The starting design is a nanobody set against an ABC transporter substrate-binding protein from Inhella sp., possibly just one domain of it. Every structure and binding effect here is computed, and none of these binders has been made or tested.

Target: MKTSILRHPSLAALLLALGLGSAQAQNAWIVGQSAPLTGSNAAFGQDIRDGALAYFKSVNAQGGVAGAPIELVTLDDQNQRETAGENTTKLLQTRGLVALFGYASATLSLDAMPQAEKAGVLFFAPFS

Starting nanobody: EVQLVESGGGLVQAGGSLRLSCVASGITVEDHILAWYRQPPGNERDWVATIGPVGTNYADSVKGRFTVSRDNAKNTLYLQMNSLEPEDTATYYCWDINSDIWGQGTLVTVSS

A model of the two together, with the target as the first chain:
């Protein structure tokens, strides 16, 4: 099989494109966040989101992680604990999600961490 | 009001192609993460593909055959389905994760 792949130079170039097309079939790494984008504390929540976006944009400009880009999804929780919990459930059901990021407080982190652990999802709470 | 309306479903022979559309109103698709799901007859909804502002994700069963895209000027999400197989028979739904709104679906039937 391996030697037959290299018999045709144009076929080898196509197979290299398909091999690099494994990178073209690359799924994005989805990172989820619940933050106050409206309501009380919206300026803080928007700053947390914008900081993460700026960092991920820099990583993606360098080719992402293992050739796949990082896609941030931030759901608005209006600084409401119940809404952040609902957002966490929705995020953990999102296919391709690899991590939860930047929950604004220890309380929100305590709500989210057990769910992330059960789902096998990383949890990053740099502000708690 | 957020609305998603799917269209483009129909009957196609195996090996054929279809393009599904999902027209959105009340949101800007460019800024949202949207997904295609499908529900085969008598089964649960299965994830197909996701598109966000940066990238795309595909289920293993459709990689290389399906392509998700959007037209921001028409505020429309597309699913290009190539090399269709009978197992692709399902009602196809679009979903906006940001608003948690689903469309009503469009039926795709792939005959052998």
């Amino acid at each position: 099989m391996k030697t037959s792949i290299l018999r045709h130079p144009s076929l080898a170039a196509l197979l290299l494109a398909l091999g690099l097309g494994s990178a073209q079939a690359q799924n994005a790494w989805i990172v989820g966040q619940s933050a106050p984008l409206t309501g009380s504390n919206a300026a803080f929540g928007q700053d947390i989101r914008d900081g993460a976006l700026a960092y991920f944009k820099s990583v993606n400009a360098q080719g992402g992680v293992a050739g796949a880009p990082i896609e941030l999804v931030t759901l608005d929780d209006q600084n409401q604990r119940e809404t952040a919990g609902e957002n966490t459930t929705k995020l953990l059901q999102t296919r391709g999600l690899v991590a939860l990021f930047g929950y604004a407080s220890a309380t929100l982190s305590l709500d989210a961490m057990p769910q992330a652990e059960k789902a096998g999802v990383l949890f990053f709470a740099p502000f708690s | 009001e957020v609305q998603l309306v799917e269209s483009g479903g129909g009957l196609v022979q195996a090996g054929g192609s279809l393009r599904l559309s999902c027209v959105a109103s009340g949101i800007t698709v460019e800024d949202h993460i949207l997904a295609w799901y499908r529900q085969p007859p008598g089964n649960e909804r299965d994830w197909v593909a996701t598109i966000g502002p940066v990238g795309t994700n595909y289920a293993d069963s459709v990689k290389g055959r399906f392509t998700v895209s959007r037209d921001n000027a028409k505020n429309t999400l597309y699913l290009q389905m190539n090399s269709l197989e009978p197992e692709d028979t399902a009602t196809y739904y679009c979903w906006d994760i940001n608003s948690d709104i689903w469309g009503q679906g469009t039926l795709v039937t792939v005959s052998s």

Numbering runs sequentially along each chain, not by an antibody scheme. The binder's CDR2 loop hydrogen-bonds to target Asn27, Ala28 and Glu71, largely through its backbone. Ile33 in CDR1 rests on a target strand, CDR3 meets target Lys90 and Thr94, and framework Trp47 lies against target Arg95. Each variant is built on, and compared with, the best design so far: the incumbent.

## Variant 1

Problem: Binder Gly55 in CDR2 makes a backbone hydrogen bond to target Glu71, while Asn98 in CDR3 grazes target Thr74 and Leu75. What does Gly55Ser/Asn98Lys do?

Solution: The pair is computed to be unfavorable. Ser55 adds a hydrogen bond to Glu71 and touches target Ala28, but binder Thr56 loses its backbone bond to Ala28, perhaps a poor trade. Lys98 remains peripheral.

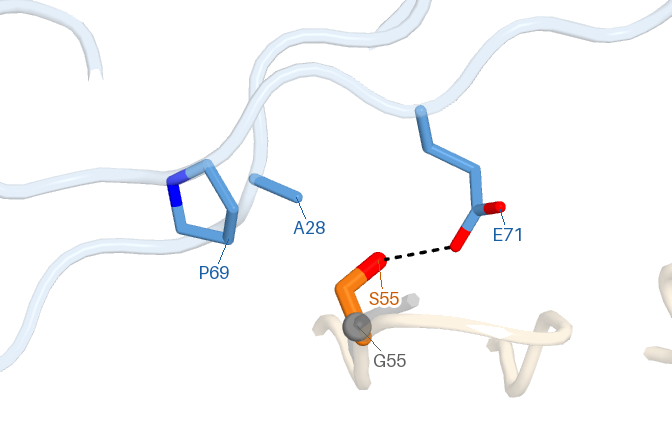
Gly55Ser near target Ala28 and Glu71, with the old side chain gray, the new one orange and target residues blue. Here and below, any dashes link polar atoms that lie close in one sampled model; the description keeps to bonds found in a majority of the models.

## Variant 2

Problem: Binder Asn57 contacts target Asn27, Ala28 and Ile30 and bonds to Ala28's backbone; Ser99 has no steady partner. How does Gly55Ser/Asn57Ser/Ser99Thr fare?

Solution: The modelled interface deteriorates. Ser55 again bonds to target Glu71, but Ser57 keeps only Asn27, and binder Thr56 and Tyr58 lose their backbone bonds, suggesting a loosened CDR2.

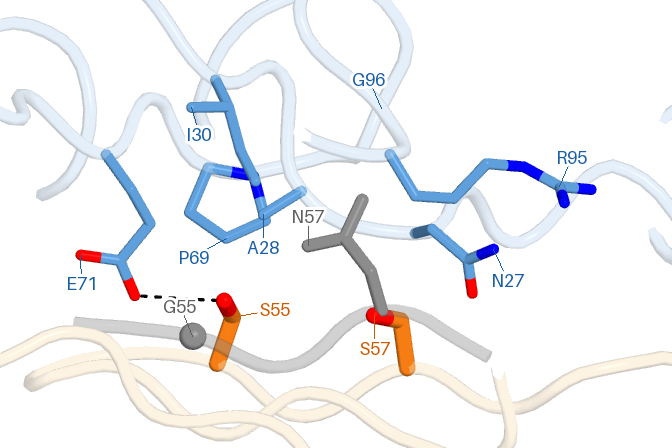
Asn57Ser and Gly55Ser beside target Asn27, Ala28, Ile30 and Glu71.

## Variant 3

Problem: Binder Tyr58 bonds to target Asn27 through its backbone. What follows from Tyr58His?

Solution: It is predicted to impair binding. His58 only brushes Asn27, and binder Asn57 leaves target Ile30. The tyrosine side chain may help position the backbone.

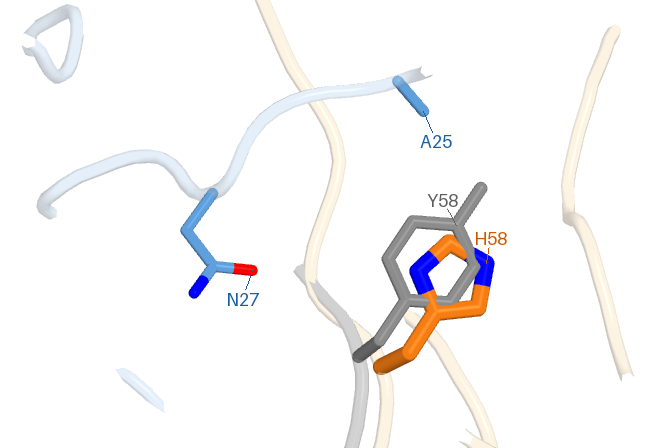
Tyr58His near target Ala25 and Asn27.

## Variant 4

Problem: Binder Pro53 skims target Glu71, close to the backbone bonds made by Gly55 and Tyr58. What about Pro53Thr/Gly55Asn/Tyr58His?

Solution: The trio is predicted to be highly damaging, leaving no reliable binding mode. Tyr58His is already unfavorable alone, and the others may further distort CDR2.

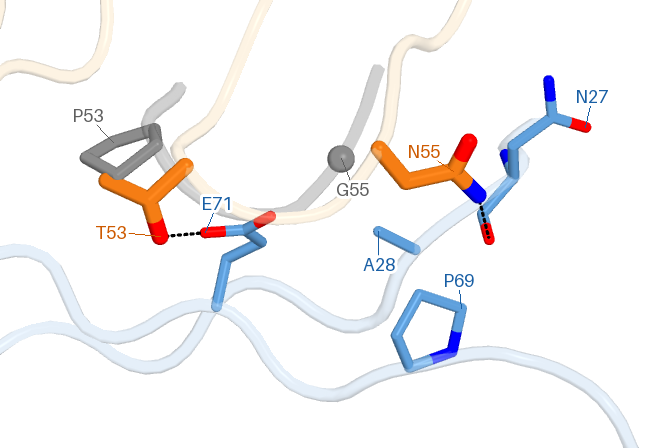
Gly55Asn and Pro53Thr with target Asn27, Ala28 and Glu71.

## Variant 5

Problem: Binder Ile33 rests on target Glu71 and Val73, Pro53 skims Glu71, and Tyr58 bonds to Asn27. What does Ile33Ala/Pro53Glu/Tyr58Trp bring?

Solution: It is predicted to destabilize the complex severely, and the placement becomes uncertain. Lost hydrophobic bulk at 33 or a negative charge near Glu71 could contribute.

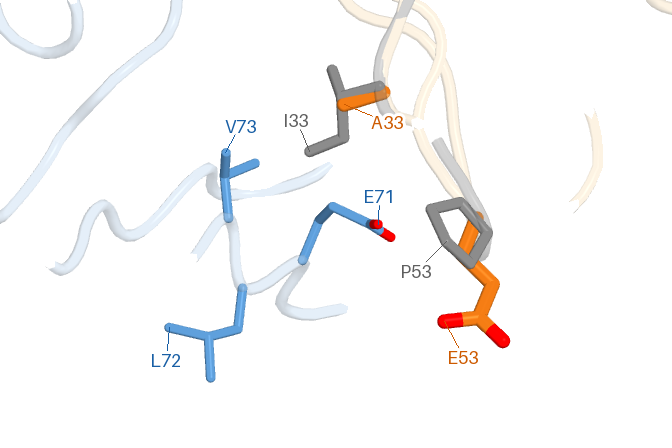
Ile33Ala and Pro53Glu by target Glu71 and Val73.

## Variant 6

Problem: In CDR3, Trp95 leans on target Lys90, and Ile97 on Lys90 and Thr94. How does Trp95Tyr/Ile97Leu compare?

Solution: The modelled interface improves, making this the incumbent. Tyr95 hardly reaches Lys90, while Leu97 spans target Val73 and Lys90. Binder Asp100 now has a salt bridge to Lys90, perhaps helped by the smaller ring, though neither mutation is isolated.

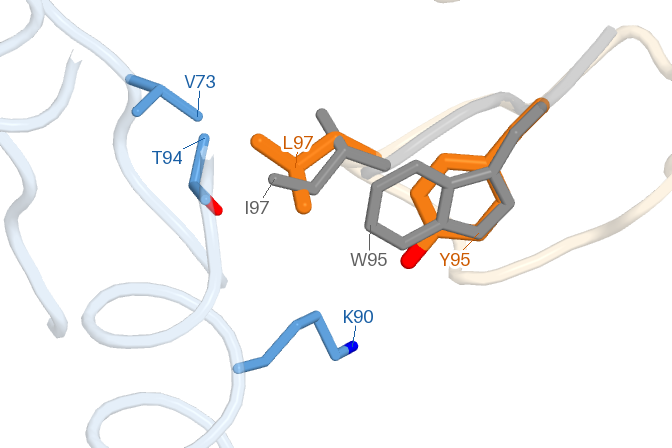
Ile97Leu and Trp95Tyr against target Val73, Lys90 and Thr94.

## Variant 7

Problem: Binder Gly55 still bonds to target Glu71 through its backbone. What does Gly55Ser do alone?

Solution: It is computed to be strongly unfavorable, with no dependable pose. Glycine's flexibility may matter in this background, but contacts do not explain so large a drop.

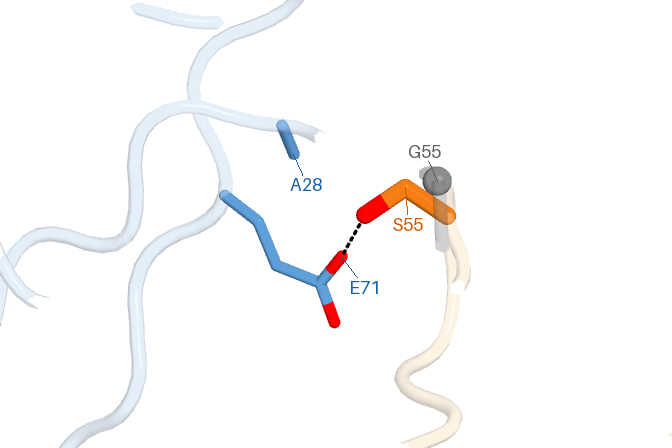
Gly55Ser near target Ala28 and Glu71.

## Variant 8

Problem: Binder Ile33 and Leu97 both touch target Val73, and Gly52 grazes Glu71. What comes of Ile33Ser/Gly52Ser/Leu97Val?

Solution: Predicted binding is greatly impaired, and no clear pose emerges. Polar serine at 33 plausibly suits Val73 poorly, although the mutations cannot be separated.

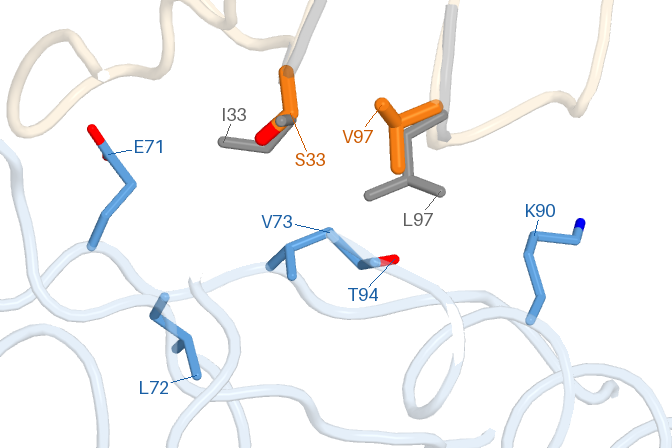
Leu97Val and Ile33Ser, overlaid on the earlier pose, with target Glu71, Val73 and Thr94.

## Variant 9

Problem: Binder Asp100 pairs with target Lys90, Tyr58 bonds to Asn27, and Asn98 skirts the strand around Thr74. How does Tyr58Phe/Asn98Ser/Asp100Leu perform?

Solution: It is predicted to destabilize the complex. Leu100 touches target Leu75 and Lys90 but cannot form a salt bridge, and Phe58 has no lasting contact. These losses probably outweigh the added packing.

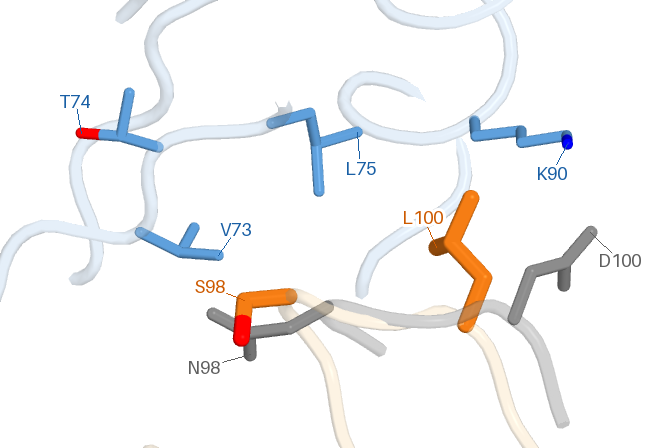
Asp100Leu and Asn98Ser beside target Thr74, Leu75 and Lys90.

## Variant 10

Problem: The backbones of binder Gly55 and Tyr58 hold target Glu71 and Asn27, respectively. What is the effect of Gly55Met/Tyr58Phe?

Solution: The modelled interface deteriorates sharply, with no trustworthy placement. Methionine may crowd the CDR2 turn, and Phe58 lacks tyrosine's hydroxyl.

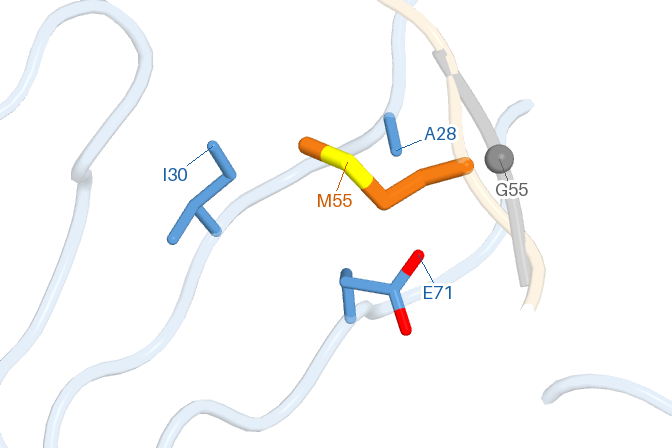
Gly55Met, overlaid on the earlier pose, near target Ala28, Ile30 and Glu71.

## Variant 11

Problem: Binder Leu97 sits on target Val73 and Lys90, and Asp100 pairs with that lysine. What happens with Leu97Tyr/Asp100Glu?

Solution: The pair is predicted to be very damaging, and the pose is unresolved. The charge survives, so size is the likelier culprit: both side chains grow.

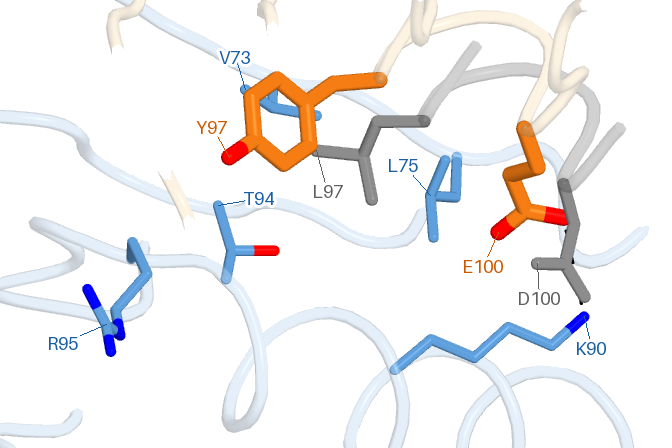
Leu97Tyr and Asp100Glu among target Val73, Leu75, Lys90 and Thr94.

## Variant 12

Problem: Binder Gly52 lightly touches target Glu71, as Tyr95 does Lys90. Where does Gly52Asn/Tyr95Leu lead?

Solution: It is computed to be highly unfavorable, without a credible pose. Such faint contacts explain little; these residues may instead support the binder's loop shapes.

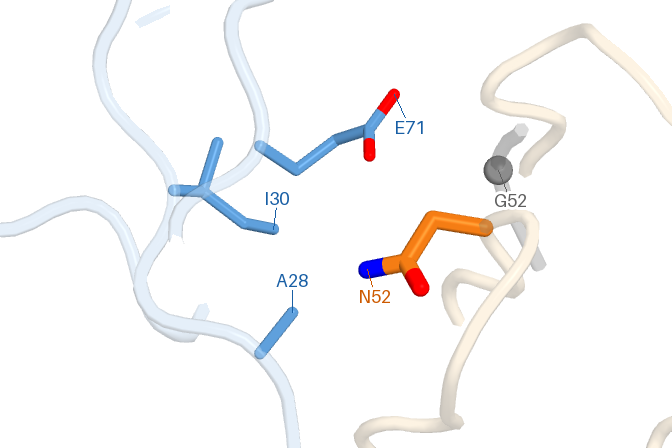
Gly52Asn near target Ala28, Ile30 and Glu71.

## Variant 13

Problem: Binder Asn57 lies against target Asn27 and Ala28, bonding to the latter's backbone. What does Asn57Ser do by itself?

Solution: It is predicted to impair binding. Ser57 keeps the bond but no longer packs against Ala28, and binder Asp100 loses its packing with target Lys90. The shorter side chain may fit less snugly here.

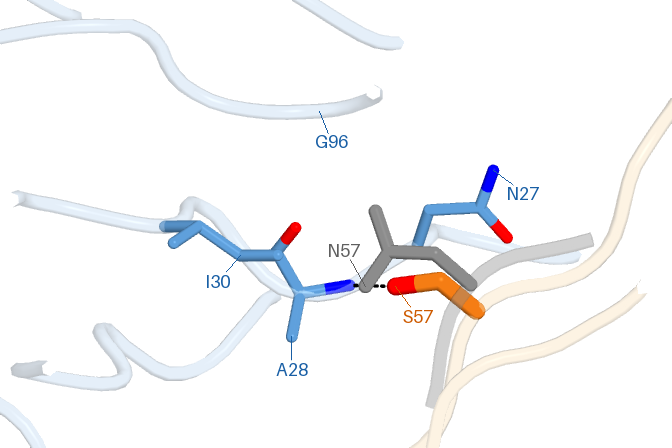
Asn57Ser with target Asn27, Ala28 and Ile30.

## Variant 14

Problem: Binder Pro53 skims target Glu71, and Leu97 meets Val73 and Lys90. How does Pro53Asn/Leu97Ile measure up?

Solution: It is predicted to be tolerated, with no real change, so the incumbent stays. Asn53 gains a backbone bond to Glu71, possibly offsetting Ile97's lighter contact and binder Thr56's lost bond to target Ala28.

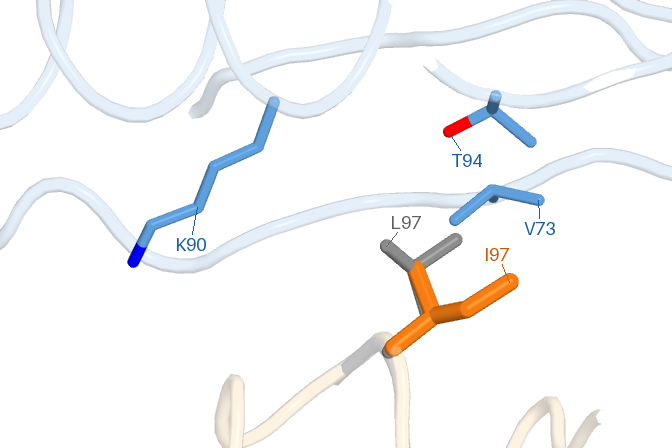
Leu97Ile beside target Val73, Lys90 and Thr94.

## Variant 15

Problem: Binder Asn57 bonds to target Ala28's backbone, while Leu97 covers Val73. What results from Asn57Asp/Leu97Ser?

Solution: The complex is predicted to be greatly destabilized, with no settled arrangement. Aspartate lacks asparagine's hydrogen-bond donor, and serine gives up hydrophobic surface; either could matter.

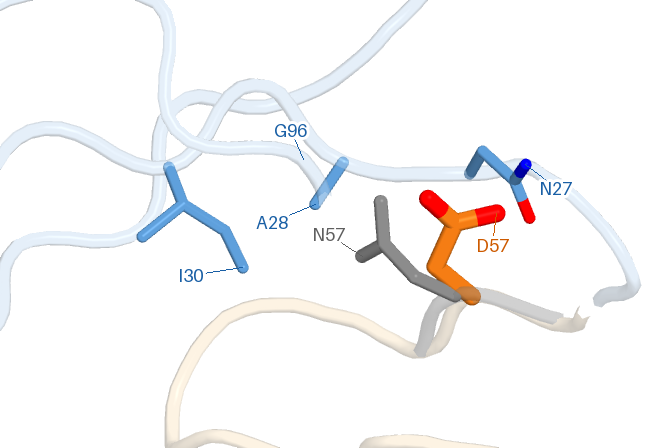
Asn57Asp, overlaid on the earlier pose, near target Asn27, Ala28 and Ile30.

## Variant 16

Problem: Binder Ile33 touches target Glu71 and Val73, Gly55 bonds to Glu71, and Asn57 to Ala28. What does Ile33Leu/Gly55Ser/Asn57Ser yield?

Solution: The combination is predicted to be advantageous and becomes the incumbent. Leu33 spans target Ile30 and Val73, Ser55 adds a bond to Glu71, and Ser57 retains the Ala28 bond, though Thr56 loses its own. Binder Leu97 and Asn98 gain target Thr94 and Leu75, respectively.

Each serine is unfavorable alone, so the mutations appear interdependent. Leucine may seat the binder in a way that suits both, but it is never tried separately.

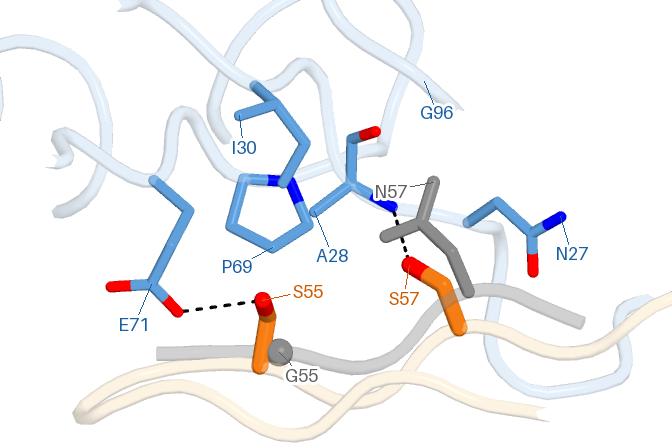
Asn57Ser and Gly55Ser beside target Asn27, Ala28, Ile30 and Glu71.

## Variant 17

Problem: Binder Pro53 grazes target Glu71, Thr56 brushes Gln26 through Ala28, and Tyr95 now has no steady partner. What about Pro53Lys/Thr56Ile/Tyr95Trp?

Solution: The modelled interface deteriorates. Lys53 makes a backbone bond to Glu71 but no salt bridge, and Ile56 and Trp95 find no stable contact. Binder Ser57 and Tyr58 lose their bonds to target Ala28 and Asn27, the likely cost.

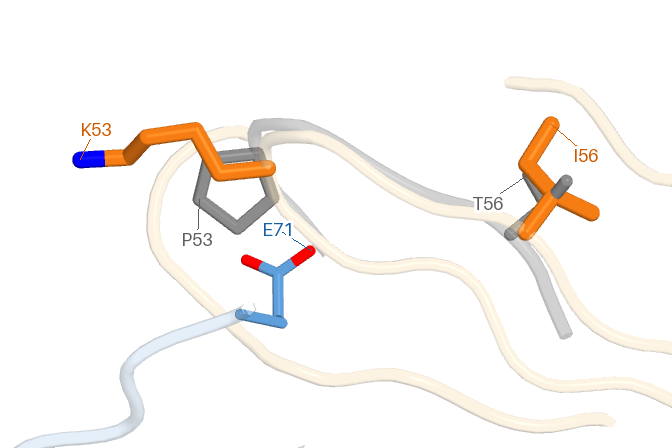
Thr56Ile and Pro53Lys with target Glu71.

## Variant 18

Problem: Binder Leu97 now rests on target Val73 and Thr94. What does Leu97Val do alone?

Solution: It is predicted to improve binding and is carried forward. Val97 keeps Thr94 and releases Val73. The contacts do not explain the gain, though a compact side chain may let CDR3 settle more easily.

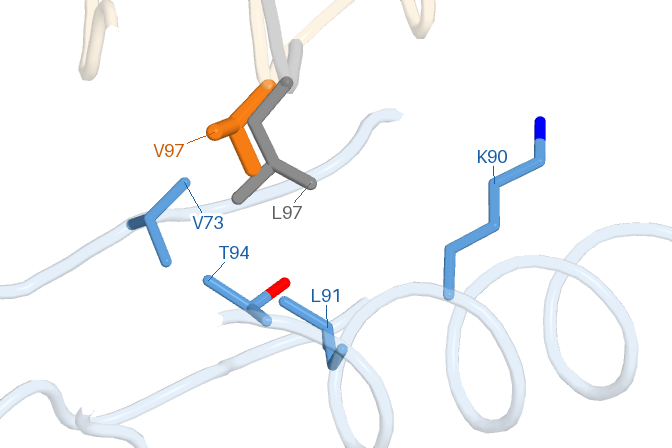
Leu97Val among target Val73, Lys90 and Thr94.

## What this target wants

The best design overall is variant 18, carrying Ile33Leu/Gly55Ser/Asn57Ser/Trp95Tyr/Ile97Val relative to the start. Its predicted binding is far better, and its interface is modelled with confidence.

Final nanobody: EVQLVESGGGLVQAGGSLRLSCVASGITVEDHLLAWYRQPPGNERDWVATIGPVSTSYADSVKGRFTVSRDNAKNTLYLQMNSLEPEDTATYYCYDVNSDIWGQGTLVTVSS

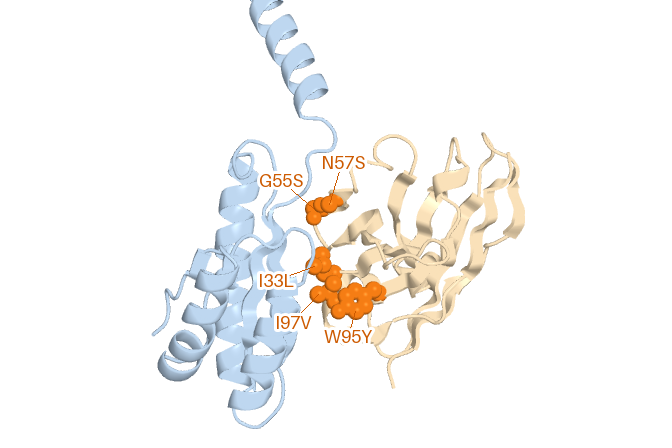
The final complex, with the target pale blue, the binder pale orange and side chains differing from the start as orange spheres.

The predictions favor a CDR2 that keeps its hydrogen bonds: binder Val54 and Ser55 to target Glu71, Ser57 to Ala28, and Tyr58 to Asn27. The serines help only in the combination that includes Leu33, whose aliphatic side chain covers target Ile30 and Val73.

In CDR3, they favor a compact hydrophobic residue at 97 against target Thr94 and aspartate at 100 opposite Lys90. Binder Asn98 on target Leu75 and Trp47 on target Arg95 complete the interface.

The predictions argue against replacing binder Tyr58 or Gly52, a larger residue than serine at 55, alanine or serine at 33, and tyrosine or serine at 97. Most of those warnings come from combined mutations, so individual blame remains uncertain.